Scientist: The target is a nuclear transport factor 2 family protein from Marinobacterium. Its site is a sheet of strands with flanking loops, and our 72-residue minibinder meets it with two helices.

Target: MSNHITRDLISELELQRYQAMREADTDTLDKLLAADLSYTHSDGVTDSKRSYLQGVQAGKWKYRHIECQDHDIRIFGELAVITGNIQIDVDIEGIATHLNCRFLCIWQQMPDGWKLLAWQACRRLNESQ

Starting binder: GLSPEEREELEEQREKQFQKYTDFLEDIARDAAESKDPASSKALRNQLIAALKGMANDENFEEHFEKLKAQR

Co-folded model of the target and the binder:
Amino acid sequence: MSNHITRDLISELELQRYQAMREADTDTLDKLLAADLSYTHSDGVTDSKRSYLQGVQAGKWKYRHIECQDHDIRIFGELAVITGNIQIDVDIEGIATHLNCRFLCIWQQMPDGWKLLAWQACRRLNESQ
Amino acid sequence: GLSPEEREELEEQREKQFQKYTDFLEDIARDAAESKDPASSKALRNQLIAALKGMANDENFEEHFEKLKAQR
């Protein structure tokens, strides 16, 4: 599969993940997340796949809007490295929060599809923090 | 507090640090993709995950970054 087709597929999976986050659709998230996921939030806290899904299920994070402003997708065989800027409106434990972040994430191709292996966001300093 | 000039310098410095992490991660991803040895591929993936976790805790960027490079 050529890299432009693979980048389009990854972009679609990112949109599916954002929609699942907005809907608290843990069944869809379970299919999109790698078993050994490392999910690091912009406050520095790292969740596993299990603890992230438990938090979504419990309503710890209620995503209202997710907008990837830009991104760059680089393909390295079975790995995709993505960097970009993202804005997220999310209720965190009931508190309405706006996040403006620089992010990096990794997707890995596995026998049953591409899965998110790692996510890292850092809040930007000069605009919204 | 920071002056506007100091804030801009800090933001630029953080973007340079982000780019160093990104370049390092891409080198690991490239090596993992080209490796024919499954043990090497797993080790490189583990380094990739460790590097991402280190970005979240980069109060001492240079020390953490050198530690990541030494693990490779």
């Amino acid at each position: 599969m050529s890299n432009h087709i693979t980048r389009d597929l990854i972009s679609e999976l990112e949109l599916q993940r954002y929609q699942a986050m907005r809907e608290a659709d843990t069944d869809t998230l379970d299919k999109l997340l790698a078993a050994d996921l490392s999910y690091t939030h912009s406050d520095g806290v790292t969740d596993s796949k299990r603890s992230y899904l438990q938090g979504v299920q419990a309503g710890k994070w209620k995503y209202r809007h997710i907008e990837c402003q830009d991104h760059d997708i680089r393909i390295f065989g079975e790995l995709a490295v993505i960097t970009g800027n993202i804005q997220i409106d999310v209720d965190i434990e009931g508190i309405a929060t706006h996040l403006n972040c620089r992010f990096l994430c990794i997707w890995q191709q596995m026998p049953d599809g591409w899965k998110l292996l790692a996510w890292q966001a850092c809040r930007r300093l000069n605009e919204s923090q | 507090g920071l002056s506007p000039e100091e804030r801009e310098e800090l933001e630029e410095q953080r973007e340079k640090q982000f780019q160093k992490y990104t370049d390092f991660l891409e080198d690991i991803a490239r090596d993992a993709a080209e490796s024919k040895d499954p043990a090497s591929s797993k080790a490189l993936r583990n380094q990739l995950i460790a590097a991402l976790k280190g970005m979240a805790n980069d109060e001492n960027f240079e020390e953490h970054f050198e530690k990541l490079k030494a693990q490779r």

Colleague: Binder F18, L25 and L52 gather around target L104 in a hydrophobic center, with salt bridges at the edges. These structures and all the binding effects are computed, so however plausible, they are not measurements.

Scientist: What happens with L10→F + E15→P + E26→Q + A29→N?

Colleague: Binder L10 and A29 touch target L125 and F76, while the glutamates pair with target R102 and R74. The mutant shows a large predicted loss and has no reliable placement. Proline may disrupt the first helix, but its effect isn't isolated.

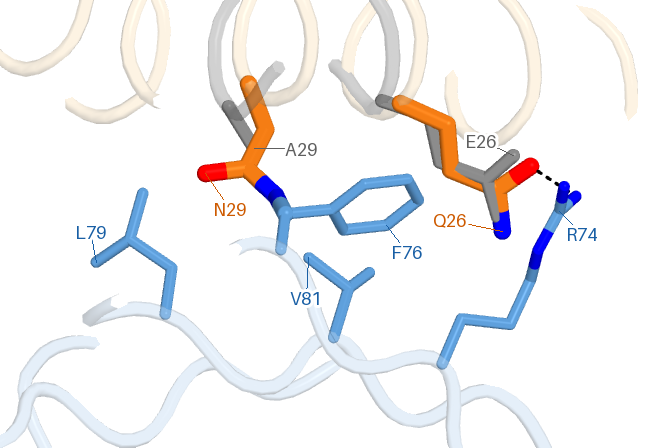
E26→Q and A29→N near target R74 and F76, with old side chains gray, new ones orange and target residues blue. Here and below, any dashes link polar atoms that lie close in one sampled model; only those that persist from model to model count as bonds in the text.

Scientist: And R14→L + A29→V?

Colleague: Binder R14 hydrogen-bonds to the backbone of target R123, and binder A29 lies against target F76. Predicted binding is far weaker than for the start, with no dependable pose. Valine may be too bulky there, though either edit could be responsible.

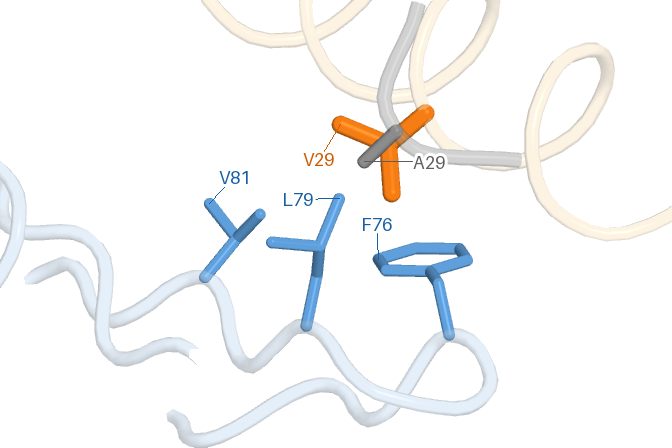
A29→V laid onto the earlier design's pose, near target F76, L79 and V81.

Scientist: How about L10→N + R14→M + E15→L + R30→Y?

Colleague: The original residues meet target L125, R123, R102 and F76, respectively. This mutant greatly underperforms in silico. The binder shifts, its N10 and M14 find no stable partner, and its L15 and Y30 only graze the target. Changing several neighboring contacts together probably loosens the first helix's hold.

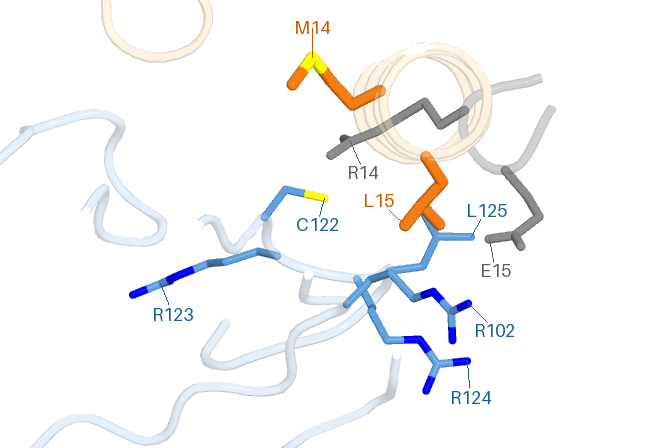
R14→M and E15→L near target R102, R123 and L125.

Scientist: What does F18→M do alone?

Colleague: The ring rests on target T83, R102, F103 and L104. Replacing it is computed to be highly unfavorable, and no convincing pose emerges. Methionine is hydrophobic too, so this patch seems to need the breadth and rigidity of a ring.

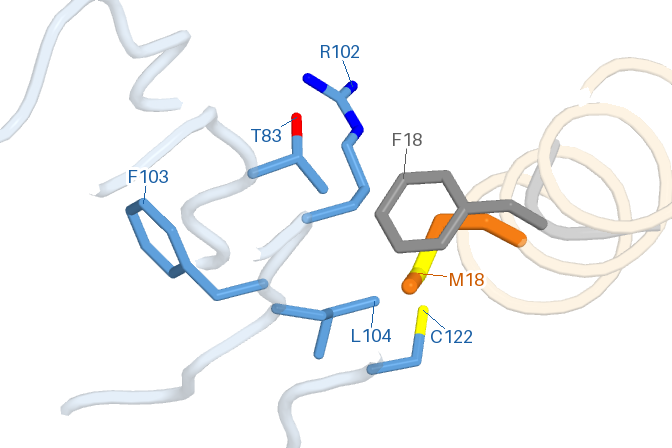
F18→M among target T83, R102, F103 and L104.

Scientist: And R14→F?

Colleague: Besides its hydrogen bond to target R123, the arginine touches target L125. Predicted binding is about the same, so the start remains the best design so far. Phenylalanine lies against target R102, C122 and R124, perhaps making up for the lost bond.

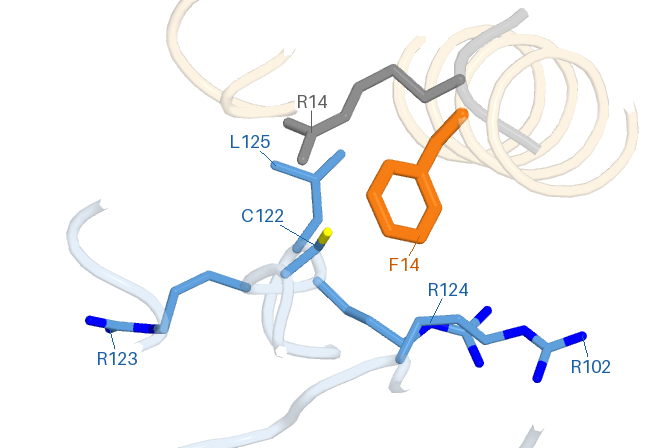
R14→F beside target R102, C122, R123 and R124.

Scientist: What about R7→K + L25→I?

Colleague: Binder R7 touches target N126, and binder L25 touches target L104. The pair gives a predicted gain and is carried forward. The lysine only brushes the target, while isoleucine reaches target V81 as well as L104. Fuller hydrophobic coverage is a plausible cause, though the edits aren't separated.

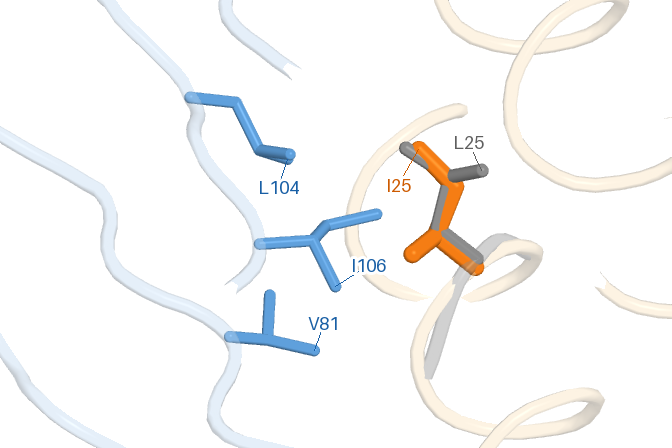
L25→I near target V81, L104 and I106.

Scientist: On that background, what does L52→V do?

Colleague: The leucine sits against target L104, I106, A118 and Q120. Valine outperforms it in silico and is kept. It has the same partners, while binder I49 regains a contact with target L117 that the previous step had removed. A shorter side chain may let the second helix settle better.

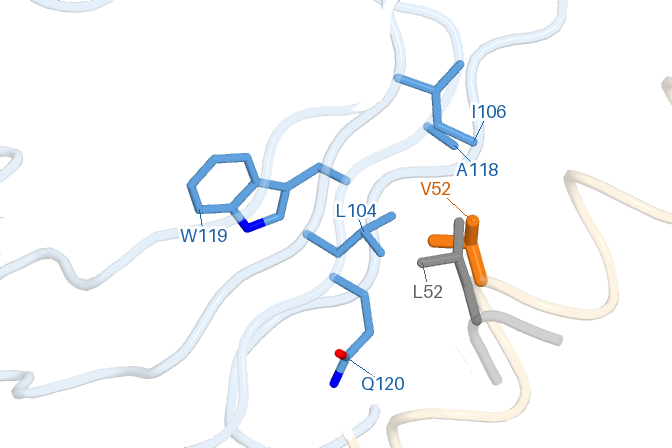
L52→V facing target L104, I106, A118 and Q120.

Scientist: And the charge reversal R45→E?

Colleague: The arginine forms a salt bridge with target D36 and leans on target Q108 and L117. There is a large predicted loss. The binder moves, bringing glutamate against target F76 and L79 and breaking hydrogen bonds to target R123 and L125. Repulsion from target D36 may drive the shift in this particular design.

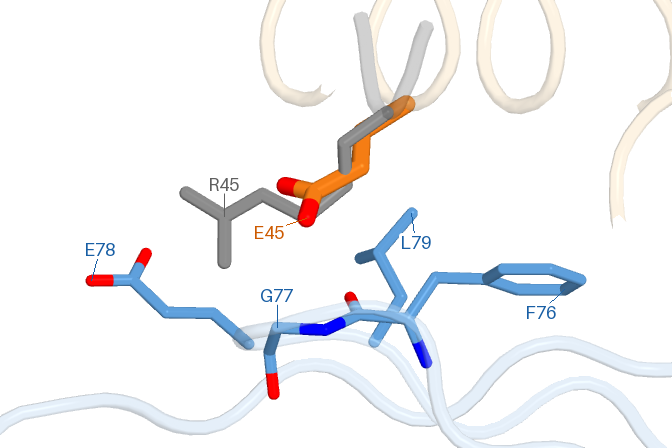
R45→E near target F76, E78 and L79, with the old binder laid onto the new pose.

Scientist: What comes of A32→F + A56→G?

Colleague: Binder A32 scarcely reaches target L79, and binder A56 touches target Q120. Predicted binding is stronger, and both edits stay. The ring rests on target L79, and glycine's backbone hydrogen-bonds to target Q120. Either filling a gap or allowing a closer approach could help, even though binder R14 loses its bond to target R123.

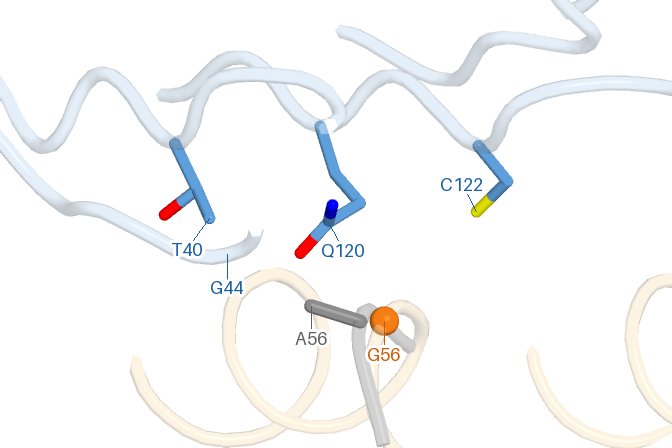
A56→G near target T40, G44, Q120 and C122.

Scientist: And A33→V + S41→K + Q47→L + G54→A?

Colleague: Binder A33 touches target F76, and the others have no consistent partner. The combination is computed to be favorable and becomes the best design so far. Valine covers target F76 and G77, and lysine pairs with target E78, possibly securing that loop. Binder L47 and A54 remain off the interface but might stabilize their helix.

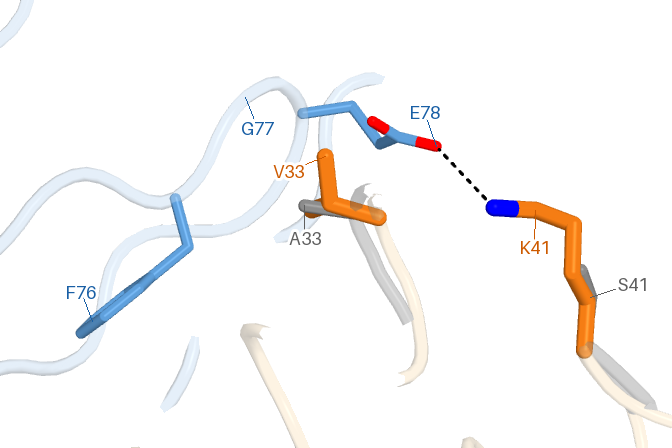
A33→V and S41→K beside target F76, G77 and E78.

Scientist: How does E26→R + R30→Q + K41→L + M55→E fare?

Colleague: Binder E26 and K41 pair with target R74 and E78, while binder R30 and M55 touch target F76 and L104. The mutant underperforms in silico. New salt bridges form to target D72 and R102, but the one to target E78 disappears, and binder R26 sits beside the positive target R74. Those costs may outweigh the new pairs.

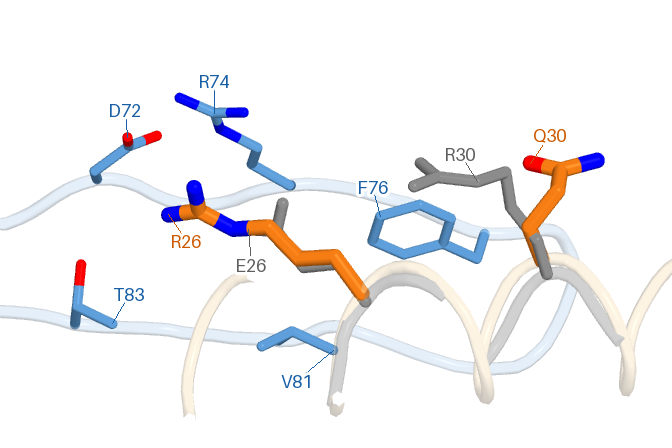
E26→R and R30→Q near target D72, R74 and F76.

Scientist: What about R14→P + E15→R?

Colleague: Binder R14 now just touches target L125, and binder E15 pairs with target R102. Predicted binding is weaker. Neither replacement holds a contact, and binder E11 loses its bonds to target R124 and L125. Proline may distort the helix, and arginine probably suits this positive patch poorly.

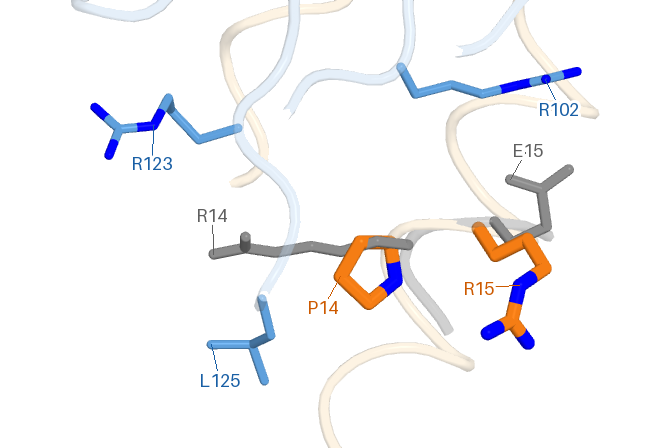
R14→P and E15→R near target R102, R123 and L125.

Scientist: And E8→Y + E15→D?

Colleague: Binder E8 grazes target N126, and binder E15 has its bridge to target R102. The prediction hardly moves, so neither edit is kept. Tyrosine finds no lasting partner, while aspartate pairs with target R124 instead. Either arginine may be an adequate partner for an acid here.

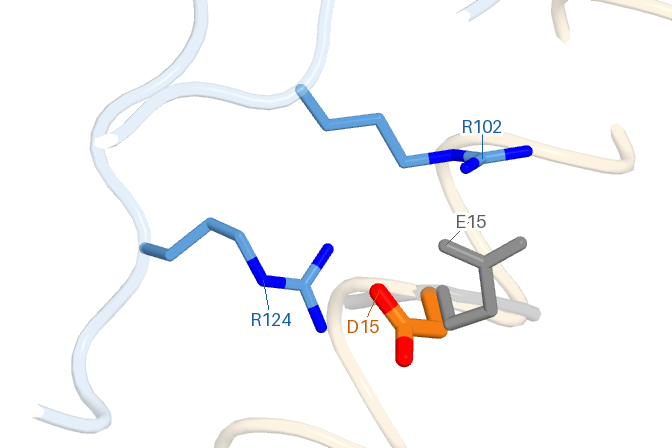
E15→D with target R102 and R124.

Scientist: What happens with L10→I + I25→F + F32→M + K41→E?

Colleague: Binder L10 touches target L125, binder I25 target V81 and L104, and binder F32 target E78 and L79. The lysine pairs with target E78. This mutant is computed to be very unfavorable. The hydrophobic replacements keep most partners, but glutamate now faces the negative target E78, and backbone bonds to target Q120 vanish. Repulsion could contribute, as could crowding by binder F25, which extends to target I106.

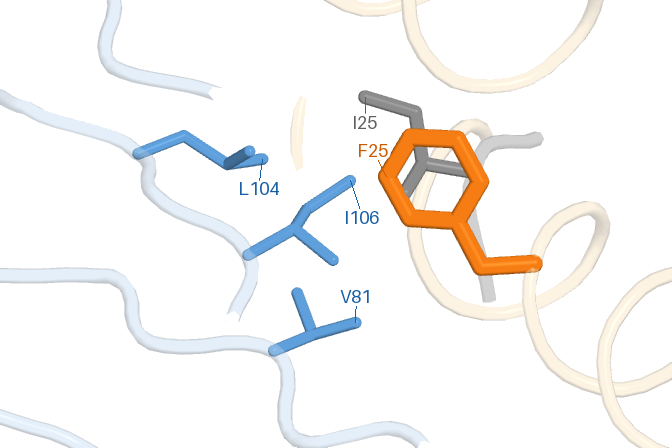
I25→F near target V81, L104 and I106.

Scientist: And E11→Q alone?

Colleague: The glutamate pairs with target R124 and hydrogen-bonds to the backbone of target L125. Predicted binding is essentially unchanged, and the edit isn't adopted. Glutamine keeps the hydrogen bond and still lies against target R124, suggesting the charge is dispensable.

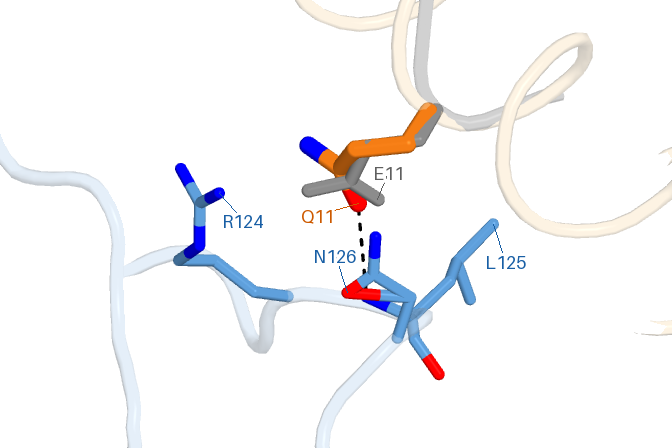
E11→Q beside target R124, L125 and N126.

Scientist: How about F18→W + R45→L?

Colleague: The ring occupies the patch around target F103, and the arginine bonds to target D36 and Q108. In silico, the mutant is level with the best design so far, which stays. Tryptophan trades target T83 for Q120 and C122, while leucine still touches target Q108 and L117. Both seem tolerated, though opposing effects could cancel.

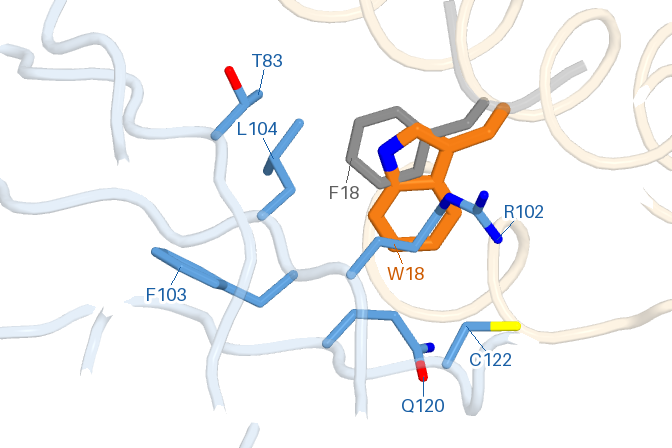
F18→W among target R102, F103, L104, Q120 and C122.

Scientist: What does R45→E do in the present design?

Colleague: The arginine again meets target D36, Q108 and L117. This time the edit is computed to be neutral, and it isn't retained. Glutamate sits near target D36 and keeps touching target L117, while binder K42 takes over the salt bridge. The contacts added since the earlier attempt may hold the pose steady.

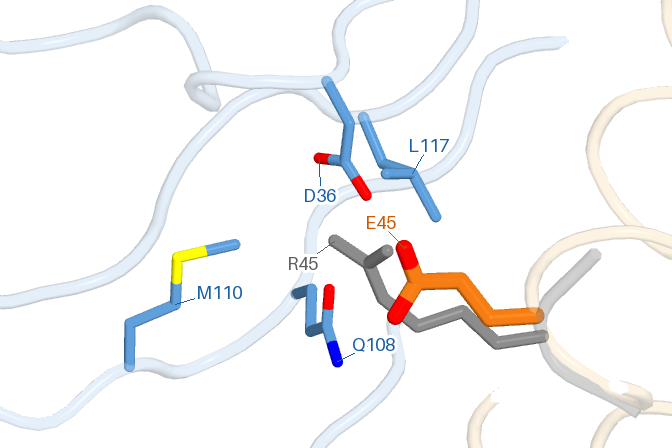
R45→E near target D36, Q108 and L117.

Scientist: And E11→L + R45→H + L48→K + K53→H?

Colleague: Binder E11 and R45 have their bridges to target R124 and D36. Binder L48 rests on target I106, and binder K53 touches target T46 and makes a backbone bond to target Q120. Predicted binding is much weaker, with no trustworthy pose. Burying lysine against target I106 is a likely cost, but the other edits may share the blame.

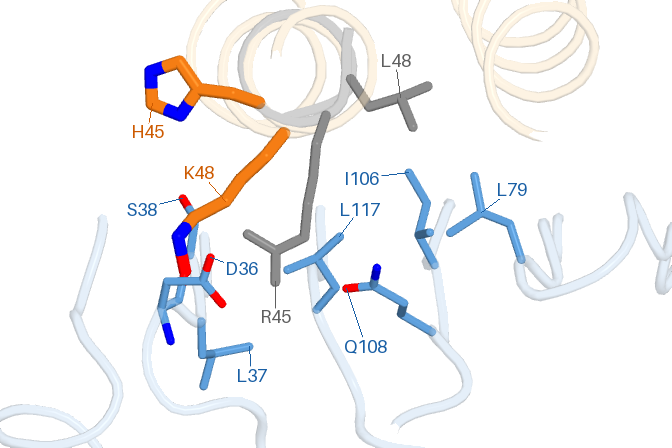
L48→K and R45→H near target D36, I106, Q108 and L117.

Scientist: What about L10→Y + R45→L?

Colleague: Binder L10 touches target L125, and binder R45 meets target D36, Q108 and L117. There is no appreciable predicted change, so neither edit is kept. Tyrosine stays on target L125 and leucine on target Q108 and L117, which suggests that nonpolar contact suffices at these edges.

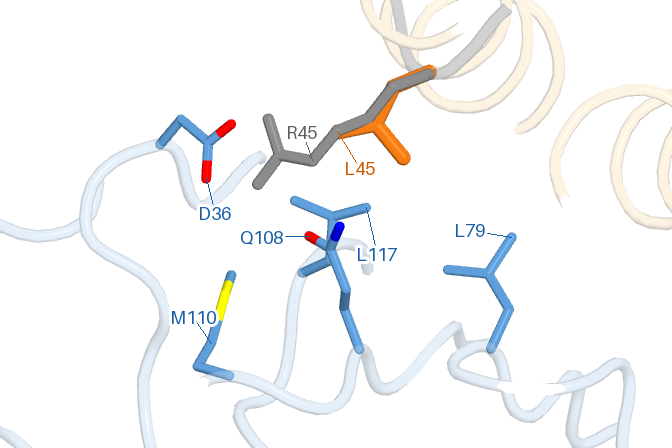
R45→L beside target D36, Q108 and L117.

Scientist: Which design is best overall?

Colleague: The one carrying R7→K + L25→I + A32→F + A33→V + S41→K + Q47→L + L52→V + G54→A + A56→G. Its predicted binding is far stronger than the start's, and its interface is modelled with confidence.

Its sequence: GLSPEEKEELEEQREKQFQKYTDFIEDIARDFVESKDPASKKALRNLLIAAVKAMGNDENFEEHFEKLKAQR

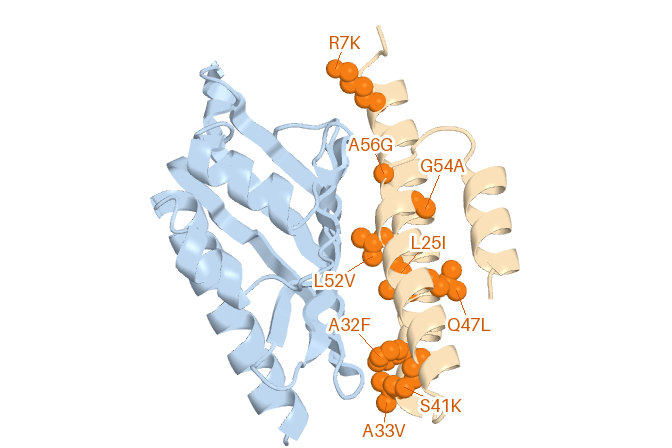
The final complex, with the target pale blue, the binder pale orange and side chains that differ from the start as orange spheres.

Scientist: So what does this target want from a binder?

Colleague: The predictions favor a closely fitted hydrophobic center over target V81, L104 and I106: an aromatic ring at binder position 18, isoleucine at 25, leucine at 48 and valine at 52. They also favor binder F32, V33 and K41 along target F76 to L79, and a backbone close to target Q120, though that evidence comes from grouped edits. Acids at binder positions 15 and 26 appear to suit the target's arginines, while binder positions 10, 11 and 14 are more permissive, as is 45 in the final design. The predictions argue against losing the ring at binder position 18 and, less directly, against proline in the first helix, charge in the hydrophobic center, and like charges facing target R74 or E78.